# Minibinder variants against a bacterial putative N-acetyltransferase

A tryptophan, set beside a proline in a loop, is the most distinctive residue of this site on a bacterial putative N-acetyltransferase. The site also takes in a helix bearing charged and polar side chains, a histidine on a strand, and a loop presenting arginine, asparagine and valine.

Target sequence: MPLIRPLAAADSLADLTSLLHRAYARLAAMGLNYTAADQTPEVTAQRIAGGQCFVAELDGRLVGTVLVHPTYARNVCAWFTRPGVAAVHQFAVEPALQGRGVGRALLAACEAWARREGFAELAMDTAEPATHLVALYTRLGWQPVGHVQWPGKVYRSVVLSKALNAVLPAEPAR

Starting binder, 63 residues: MSKKERFQKLLKLSQKILRKQIKDSKAKPGKPAYEMVKEIAKKSVKDYTLEEIMEILAVLYHN

Backbone model:
Amino acid sequence: MPLIRPLAAADSLADLTSLLHRAYARLAAMGLNYTAADQTPEVTAQRIAGGQCFVAELDGRLVGTVLVHPTYARNVCAWFTRPGVAAVHQFAVEPALQGRGVGRALLAACEAWARREGFAELAMDTAEPATHLVALYTRLGWQPVGHVQWPGKVYRSVVLSKALNAVLPAEPAR
Amino acid sequence: MSKKERFQKLLKLSQKILRKQIKDSKAKPGKPAYEMVKEIAKKSVKDYTLEEIMEILAVLYHN
């Protein structure tokens, strides 16, 4: 059972970056040039800055990660600048451990963080041709809300959104 | 100039730099993102704040 926890100072960014490379290798093989597929540890550190990074740890190894970033003041993706929206990035699970609920647990940590910090919605983007990911996220309650073209990418991204308590029961919460 | 207008100007400059680096760096695997950051910062530091530069770098590294 992997432990979900915040990234700690003692964690290796090189190991985290290698995990990202392994998890995004399938997308790279499809011809989709995601940053995570070949980013350096320096880029990993820079992307984490300003957000909250969670990791999944199993037997002292990092086997999953996710980054959630508060609402952007300015961005190329307009949806990420909407009030109350936090953005999810760098979402990866060790390939051999996929399909065992690790990814769902990481996303749940993002949702819990976002609720605690007062956000009403999570958003992310993924390549439009990665239909298996779009289908997965749809089953997890995310909905397509738009598109974005990032500089230097050979694909258009679909923007996906998941409301956090958007239909919050007027009451009573237990 | 508004902060939004400054963002768009720096974004356009950064995209120009990115296109040139891709054109000039014919398939050199492992070119570090640090080199791209240094060039953008060098060309922007007299006109833009560090915060503004970091906002653009977050865009360039996103996806």
């Amino acid at each position: 059972m992997p432990l979900i926890r915040p990234l700690a100072a003692a964690d290796s960014l090189a190991d985290l970056t290698s995990l990202l490379h392994r998890a995004y290798a399938r997308l790279a093989a499809m011809g989709l040039n995601y940053t995570a597929a070949d980013q350096t540890p320096e880029v990993t550190a820079q992307r984490i800055a300003g957000g909250q990074c969670f990791v999944a740890e199993l037997d002292g190894r990092l086997v999953g990660t996710v980054l959630v970033h508060p609402t952007y003041a300015r961005n190329v993706c307009a949806w990420f600048t909407r009030p109350g929206v936090a953005a999810v990035h760098q979402f990866a699970v060790e390939p051999a451990l996929q399909g065992r609920g690790v990814g769902r647990a990481l996303l749940a940590a993002c949702e819990a963080w976002a609720r605690r910090e007062g956000f009403a919605e999570l958003a992310m983007d993924t390549a439009e041709p990665a239909t298996h990911l779009v289908a997965l996220y749809t089953r997890l309650g995310w909905q397509p809300v738009g598109h974005v073209q990032w500089p230097g990418k050979v694909y258009r991204s679909v923007v996906l959104s998941k409301a956090l308590n958007a239909v919050l029961p007027a009451e009573p919460a237990r | 100039m508004s902060k939004k207008e400054r963002f768009q100007k720096l974004l356009k400059l950064s995209q120009k730099i990115l296109r040139k680096q891709i054109k000039d760096s014919k398939a050199k695997p492992g070119k570090p993102a640090y080199e791209m950051v240094k060039e953008i910062a060098k060309k922007s530091v007299k006109d833009y704040t560090l915060e503004e530069i970091m906002e653009i770098l977050a865009v360039l590294y996103h996806n």

All structures and effects on binding described here are computed estimates, and none has been tested by experiment. Each variant makes replacements in the binder and is compared with the baseline, the best design up to that point.

1. Phe7Gln, His62Met and Asn63Tyr alter both ends of the binder. Phe7 in helix 1 rests on target Arg74 and Asn75. In the tail, His62 contacts target Thr35, Tyr72, His89 and Trp150, while Asn63 only grazes the site. The variant is a drop, predicted to bind far worse. It has no reliable placement on the target, and the blame cannot be divided among the replacements.

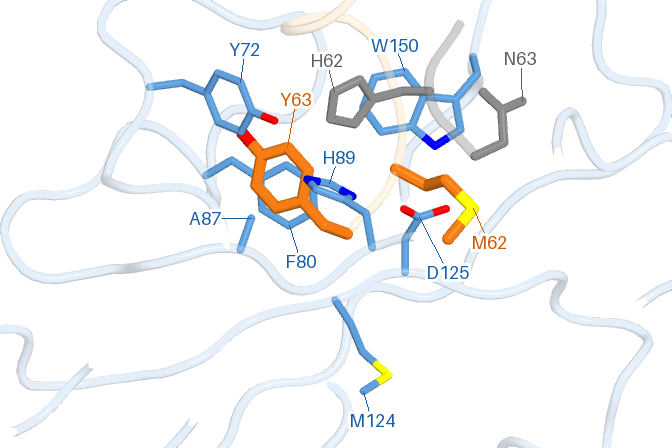
Asn63Tyr and His62Met are laid onto the earlier pose near target Tyr72, His89 and Trp150, with old side chains gray, new ones orange and target residues blue. Throughout, dashed lines are the polar contacts of just the one model drawn; some don't hold up in repeat predictions, and the text doesn't count them.

2. Val59Ile enlarges a helix 3 residue lying against target Asn75, Val76, Trp150 and Pro151. In the modeled complex, this is a strongly affinity-reducing change. No dependable binding arrangement emerges, and the contacts do not explain so large an effect from one added carbon.

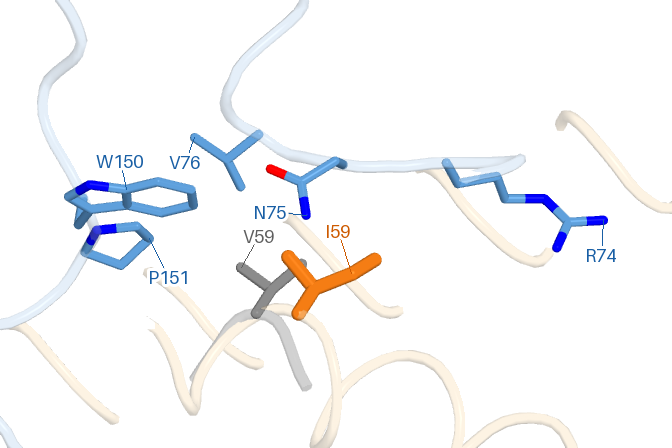
Val59Ile is shown with target Asn75, Val76, Trp150 and Pro151.

3. Leu57Glu and Asn63Tyr replace two lightly engaged residues: Leu57 in helix 3 brushes target Gln46, and Asn63 skims target Thr35, Trp150 and their surroundings. If both were made, binding would be expected to suffer badly. The binder's position becomes uncertain. A new charge on the helix or extra bulk at the terminus could be responsible.

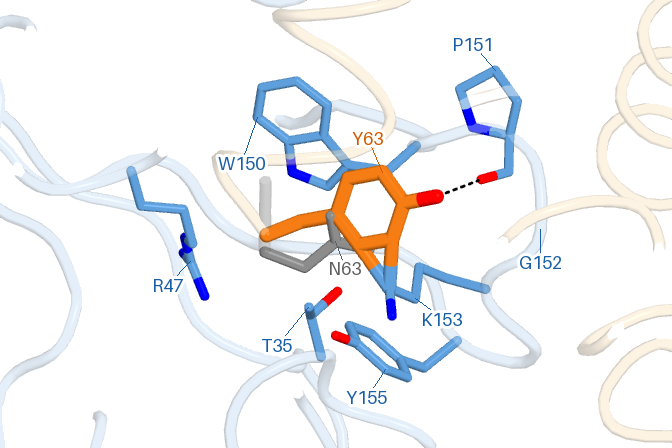
Asn63Tyr is shown with target Thr35, Arg47, Trp150 and Tyr155.

4. Leu11Phe enlarges a helix 1 residue that sits on target Val76, and Asn63Glu puts an acid at the loosely held terminus. Predicted affinity sinks far below the baseline. With no trustworthy model of the complex, neither replacement can be singled out.

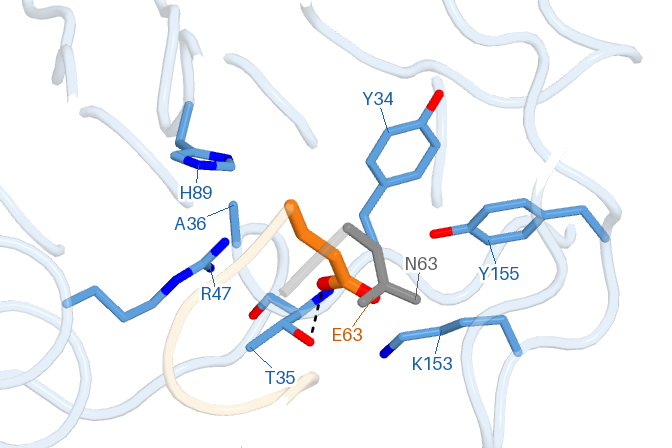
Asn63Glu is shown with target Tyr34, Thr35, Arg47 and Lys153.

5. Lys4Leu, Ala33Tyr and Glu55Lys come together. Lys4 in helix 1 just reaches target Arg74, loop residue Ala33 has no lasting contact, and Glu55 in helix 3 forms a salt bridge with that same arginine. The variant is expected to bind much less tightly than the baseline. It finds no settled position. Turning a salt bridge into a pair of like charges is a plausible cause, though it is not isolated.

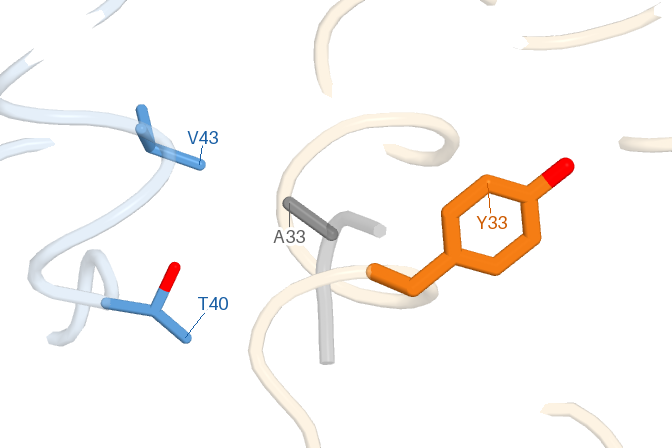
Ala33Tyr is laid onto the earlier pose near target Thr40 and Val43.

6. Leu18Ala trims a helix 1 residue that lightly touches target Pro151 and Gly152. This is a drop, with far worse predicted binding. The binder no longer docks convincingly. Such faint contacts hardly account for that, so the leucine may instead support the binder's own fold.

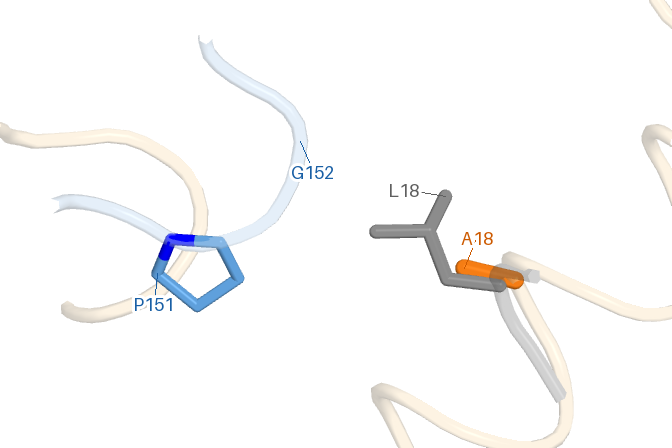
Leu18Ala is laid onto the earlier pose beside target Pro151 and Gly152.

7. Arg19Lys changes a helix 1 residue with no regular target partner, and Val59Asn puts an amide where valine meets target Asn75, Val76, Trp150 and Pro151. The pair is computed to be affinity-enhancing and becomes the baseline. Lys19 stays out of contact. Asn59 leaves the tryptophan and proline but keeps the other partners and hydrogen-bonds to the backbone of target Val76. That bond may explain the gain, even as binder His62 loses its hydrogen bond to target His89.

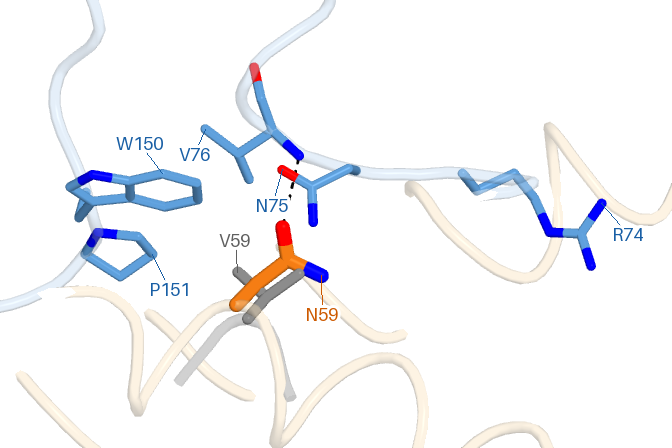
Val59Asn is shown with target Asn75, Val76, Trp150 and Pro151.

8. Ala33Gly, Asn59Ile and Tyr61Leu alter a loop and helix 3. Ala33 is unengaged, Asn59 holds target Asn75 and Val76, and Tyr61 lies on target Val43, Gln46 and Arg47, with hydrogen bonds to Gln46 and Thr35. If these were made, predicted binding would be greatly improved, so all three carry forward. Gly33 grazes target Pro151 and Gly152, and Ile59 covers target Val76, Trp150 and Pro151. Leu61 meets target Val43 and Arg47, its backbone bonding to Thr35 and Arg47. The binder also shifts: its Phe7 and Leu11 leave the target's Arg74 loop, while its Leu10 reaches target Ala49 and its Leu13 reaches target Glu42 and Gln46. This new seating may be why isoleucine is accommodated here and not in variant 2.

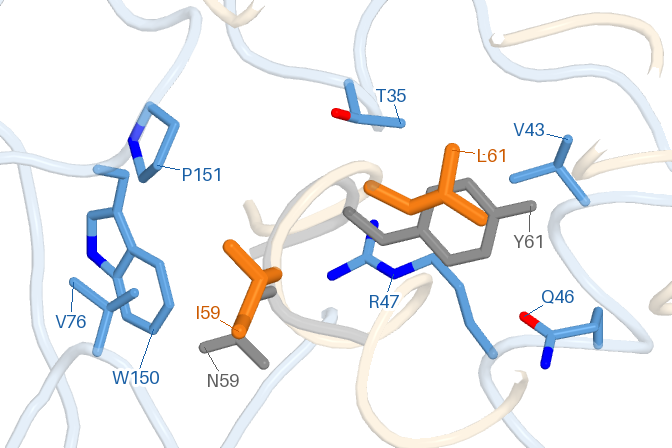
Tyr61Leu and Asn59Ile are shown with target Val43, Arg47, Val76 and Trp150.

9. Ile59Gln and His62Asn introduce two amides. Ile59 lies on target Val76, Trp150 and Pro151, while His62 hydrogen-bonds to target Asp125 and Trp150 and, through its backbone, to Thr35 and Lys153. Predicted affinity stays about level, and the baseline is retained. Gln59 bonds to the backbone of target Val76, Asn62 only leans on target Trp150, and binder Asn63 picks up contacts with target Asp125 and Trp150. Gains and losses appear to cancel.

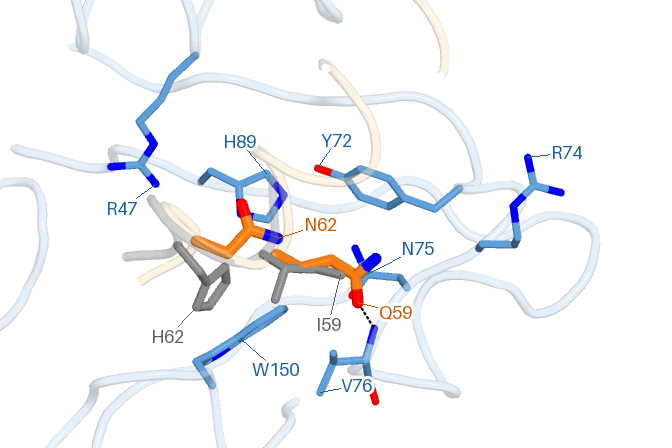
His62Asn and Ile59Gln are shown with target Asn75, Val76, His89 and Trp150.

10. Leu57Gln, His62Lys and Asn63Gln rework helix 3 and the tail. Leu57 now rests on target Gln46, His62 engages target Asp125 and Trp150, and Asn63 touches target Tyr34 and bonds to Thr35, Ala36 and Asp125. By prediction, the variant should bind much less tightly than the baseline. Its placement is unresolved, perhaps because helix packing and tail hydrogen bonds are disturbed at once.

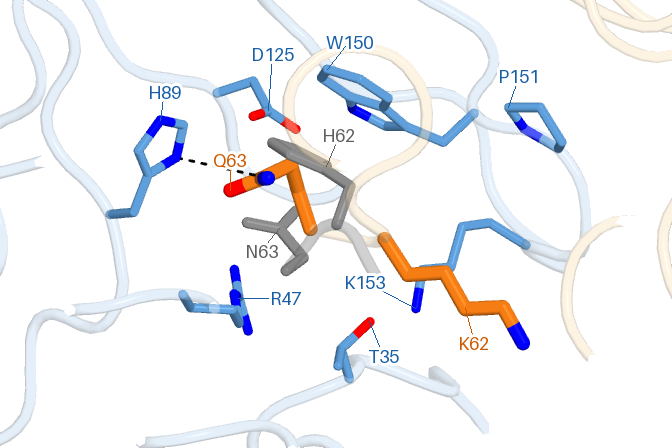
Asn63Gln and His62Lys are shown with target Thr35, His89, Asp125 and Trp150.

11. Leu10Pro replaces the helix 1 contact with target Ala49, and His62Tyr replaces the tail's partner for target Asp125 and Trp150. The variant is a drop, modeled as binding far worse. Pro10 loses touch with the target, Tyr62 lies on target His89, and the salt bridge from binder Lys16 to target Glu42 disappears. Proline lacks the backbone NH that a helix needs and may distort helix 1, although the tyrosine could also contribute.

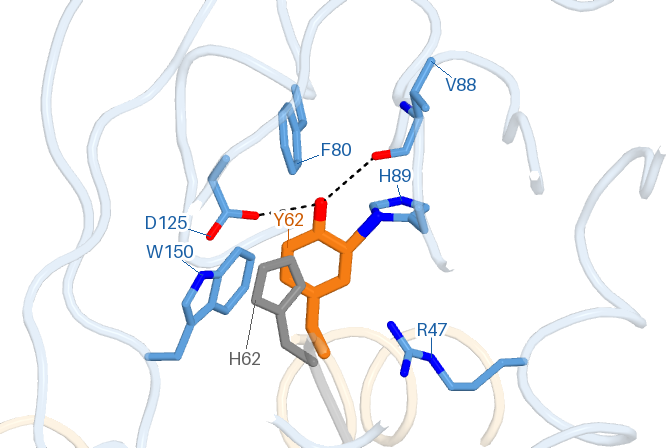
His62Tyr is shown with target Arg47, His89, Asp125 and Trp150.

12. Lys26Leu removes a charge from helix 1 at a position with no persistent target contact. For the modeled complex, this is an affinity-enhancing change, and it joins the baseline. Leu26 is equally unengaged. Elsewhere, binder Ala58 gains target Tyr72, binder Leu60 gains target Pro151, and binder Ile59 trades target Trp150 for Asn75. The benefit seems indirect, possibly arising from how the helices settle together.

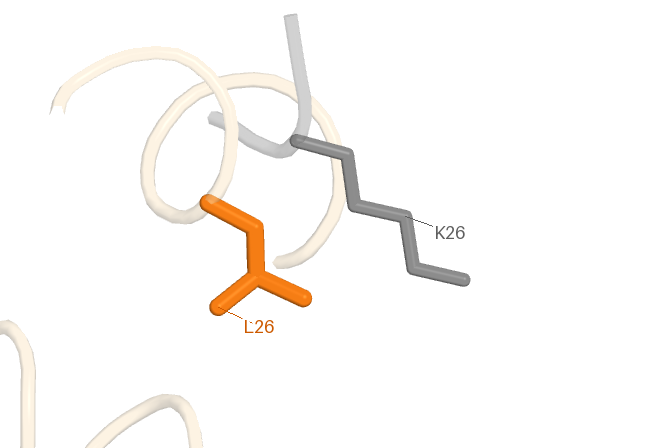
Lys26Leu is shown with no target residue near enough to draw.

13. Leu57Glu, this time alone, puts a carboxylate where leucine lies against target Gln46. If it were made, predicted binding would be severely compromised. No credible bound arrangement remains. Together with variants 3 and 10, this suggests that position 57 needs a nonpolar side chain, whether for the interface or for the fold.

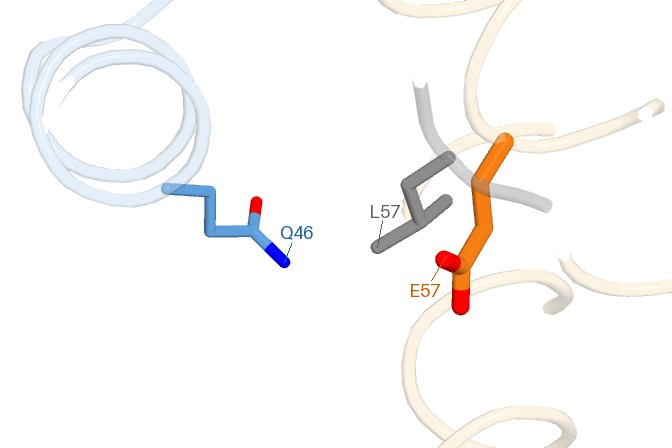
Leu57Glu is shown beside target Gln46.

14. Leu13Phe and Leu60Met replace a helix 1 leucine on target Glu42 and Gln46 and a helix 3 leucine on target Pro151. Computed affinity falls far below the baseline. Phe13 keeps its partners and adds target Ala45, but Met60 disengages, and binder Leu10 and Ile17 lose target Ala49 and Val43, respectively. The ring may prop helix 1 away from the surface, though the loss at position 60 could matter as much.

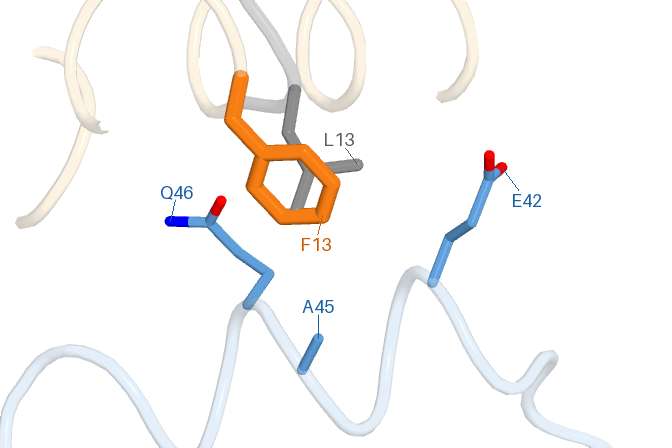
Leu13Phe is shown with target Glu42, Ala45 and Gln46.

15. Lys31Met changes a loop residue with no stable target contact, and His62Phe changes one that now hydrogen-bonds to target Thr35 and Trp150. The variant is expected to bind more tightly than the baseline and takes its place. Met31 lies along target Gly152, Lys153 and Val154. Phe62 sits against target Arg47 and His89, its backbone bonding to the histidine. Binder Asn63 gains contacts with target Thr35, Trp150 and Lys153, while binder Leu61 gives up target Val43 and Arg47. Both new side chains add nonpolar packing, so either or both may supply the gain.

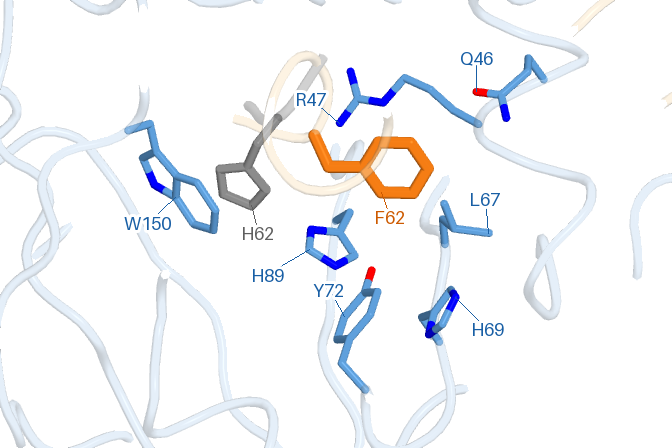
His62Phe is shown with target Arg47, Tyr72, His89 and Trp150.

16. Ile17Met alters a helix 1 residue on target Glu42, Val43 and Gln46, and Leu61Lys alters a helix 3 residue on target Thr35. This is a drop, predicted to bind far worse. Met17 loses target Glu42, Lys61 retains only its backbone bond to target Thr35, and binder Leu13, Met31 and Ile59 also shed contacts. A positive charge near target Arg47 may be unwelcome, or the flexible methionine may fit less snugly.

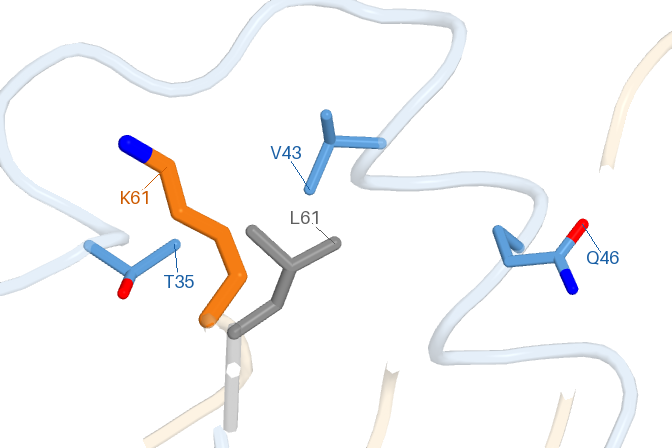
Leu61Lys is shown with target Thr35, Val43 and Gln46.

17. Ile59Val shortens the side chain resting on target Asn75, Val76 and Pro151. The change is computed to be roughly affinity-neutral, and the baseline stands. Val59 keeps the same partners, which suggests that the extra carbon matters little in this seating.

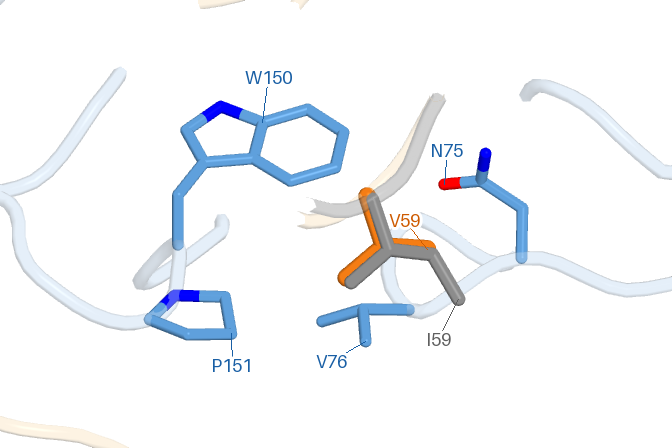
Ile59Val is shown with target Asn75, Val76, Trp150 and Pro151.

The best design overall is variant 15, predicted to bind far better than the start. It carries Arg19Lys, Lys26Leu, Lys31Met, Ala33Gly, Val59Ile, Tyr61Leu and His62Phe.

Final sequence: MSKKERFQKLLKLSQKILKKQIKDSLAKPGMPGYEMVKEIAKKSVKDYTLEEIMEILAILLFN

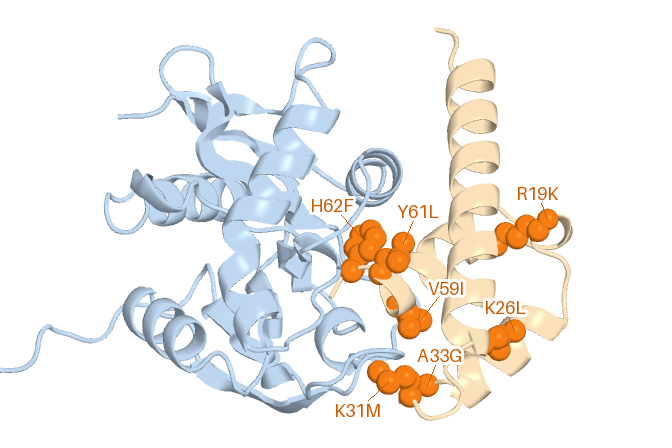
The final complex is shown with the target pale blue, the binder pale orange and side chains that differ from the start as orange spheres.

The predictions favor a binder that covers the target's helix from Glu42 to Ala49 with nonpolar, non-aromatic side chains, here Leu10, Leu13, Ile17, Met54 and Leu57. Salt bridges accompany this packing, from binder Lys16 to target Glu42 and from binder Glu55 to target Arg74. The target's Val76 and Trp150 loops take further nonpolar contacts from binder Met31, Pro32, Met36, Ile59 and Leu60. Position 59 depends on context: isoleucine and valine serve about equally in the final seating, and an amide can bond to the target backbone in earlier ones.

At the binder's end, the favored combination is Leu61 on target Thr35, Phe62 against target Arg47 and His89, and Asn63 on target Trp150, all secured by backbone hydrogen bonds. Leucine is also favored over lysine at position 26, away from the target. The clearest things to avoid are an acid at binder position 57 and truncation of Leu18. Proline at 10, phenylalanine at 13, lysine at 55 or 61, and larger residues at 63 also look unfavorable, though each is seen only alongside other replacements.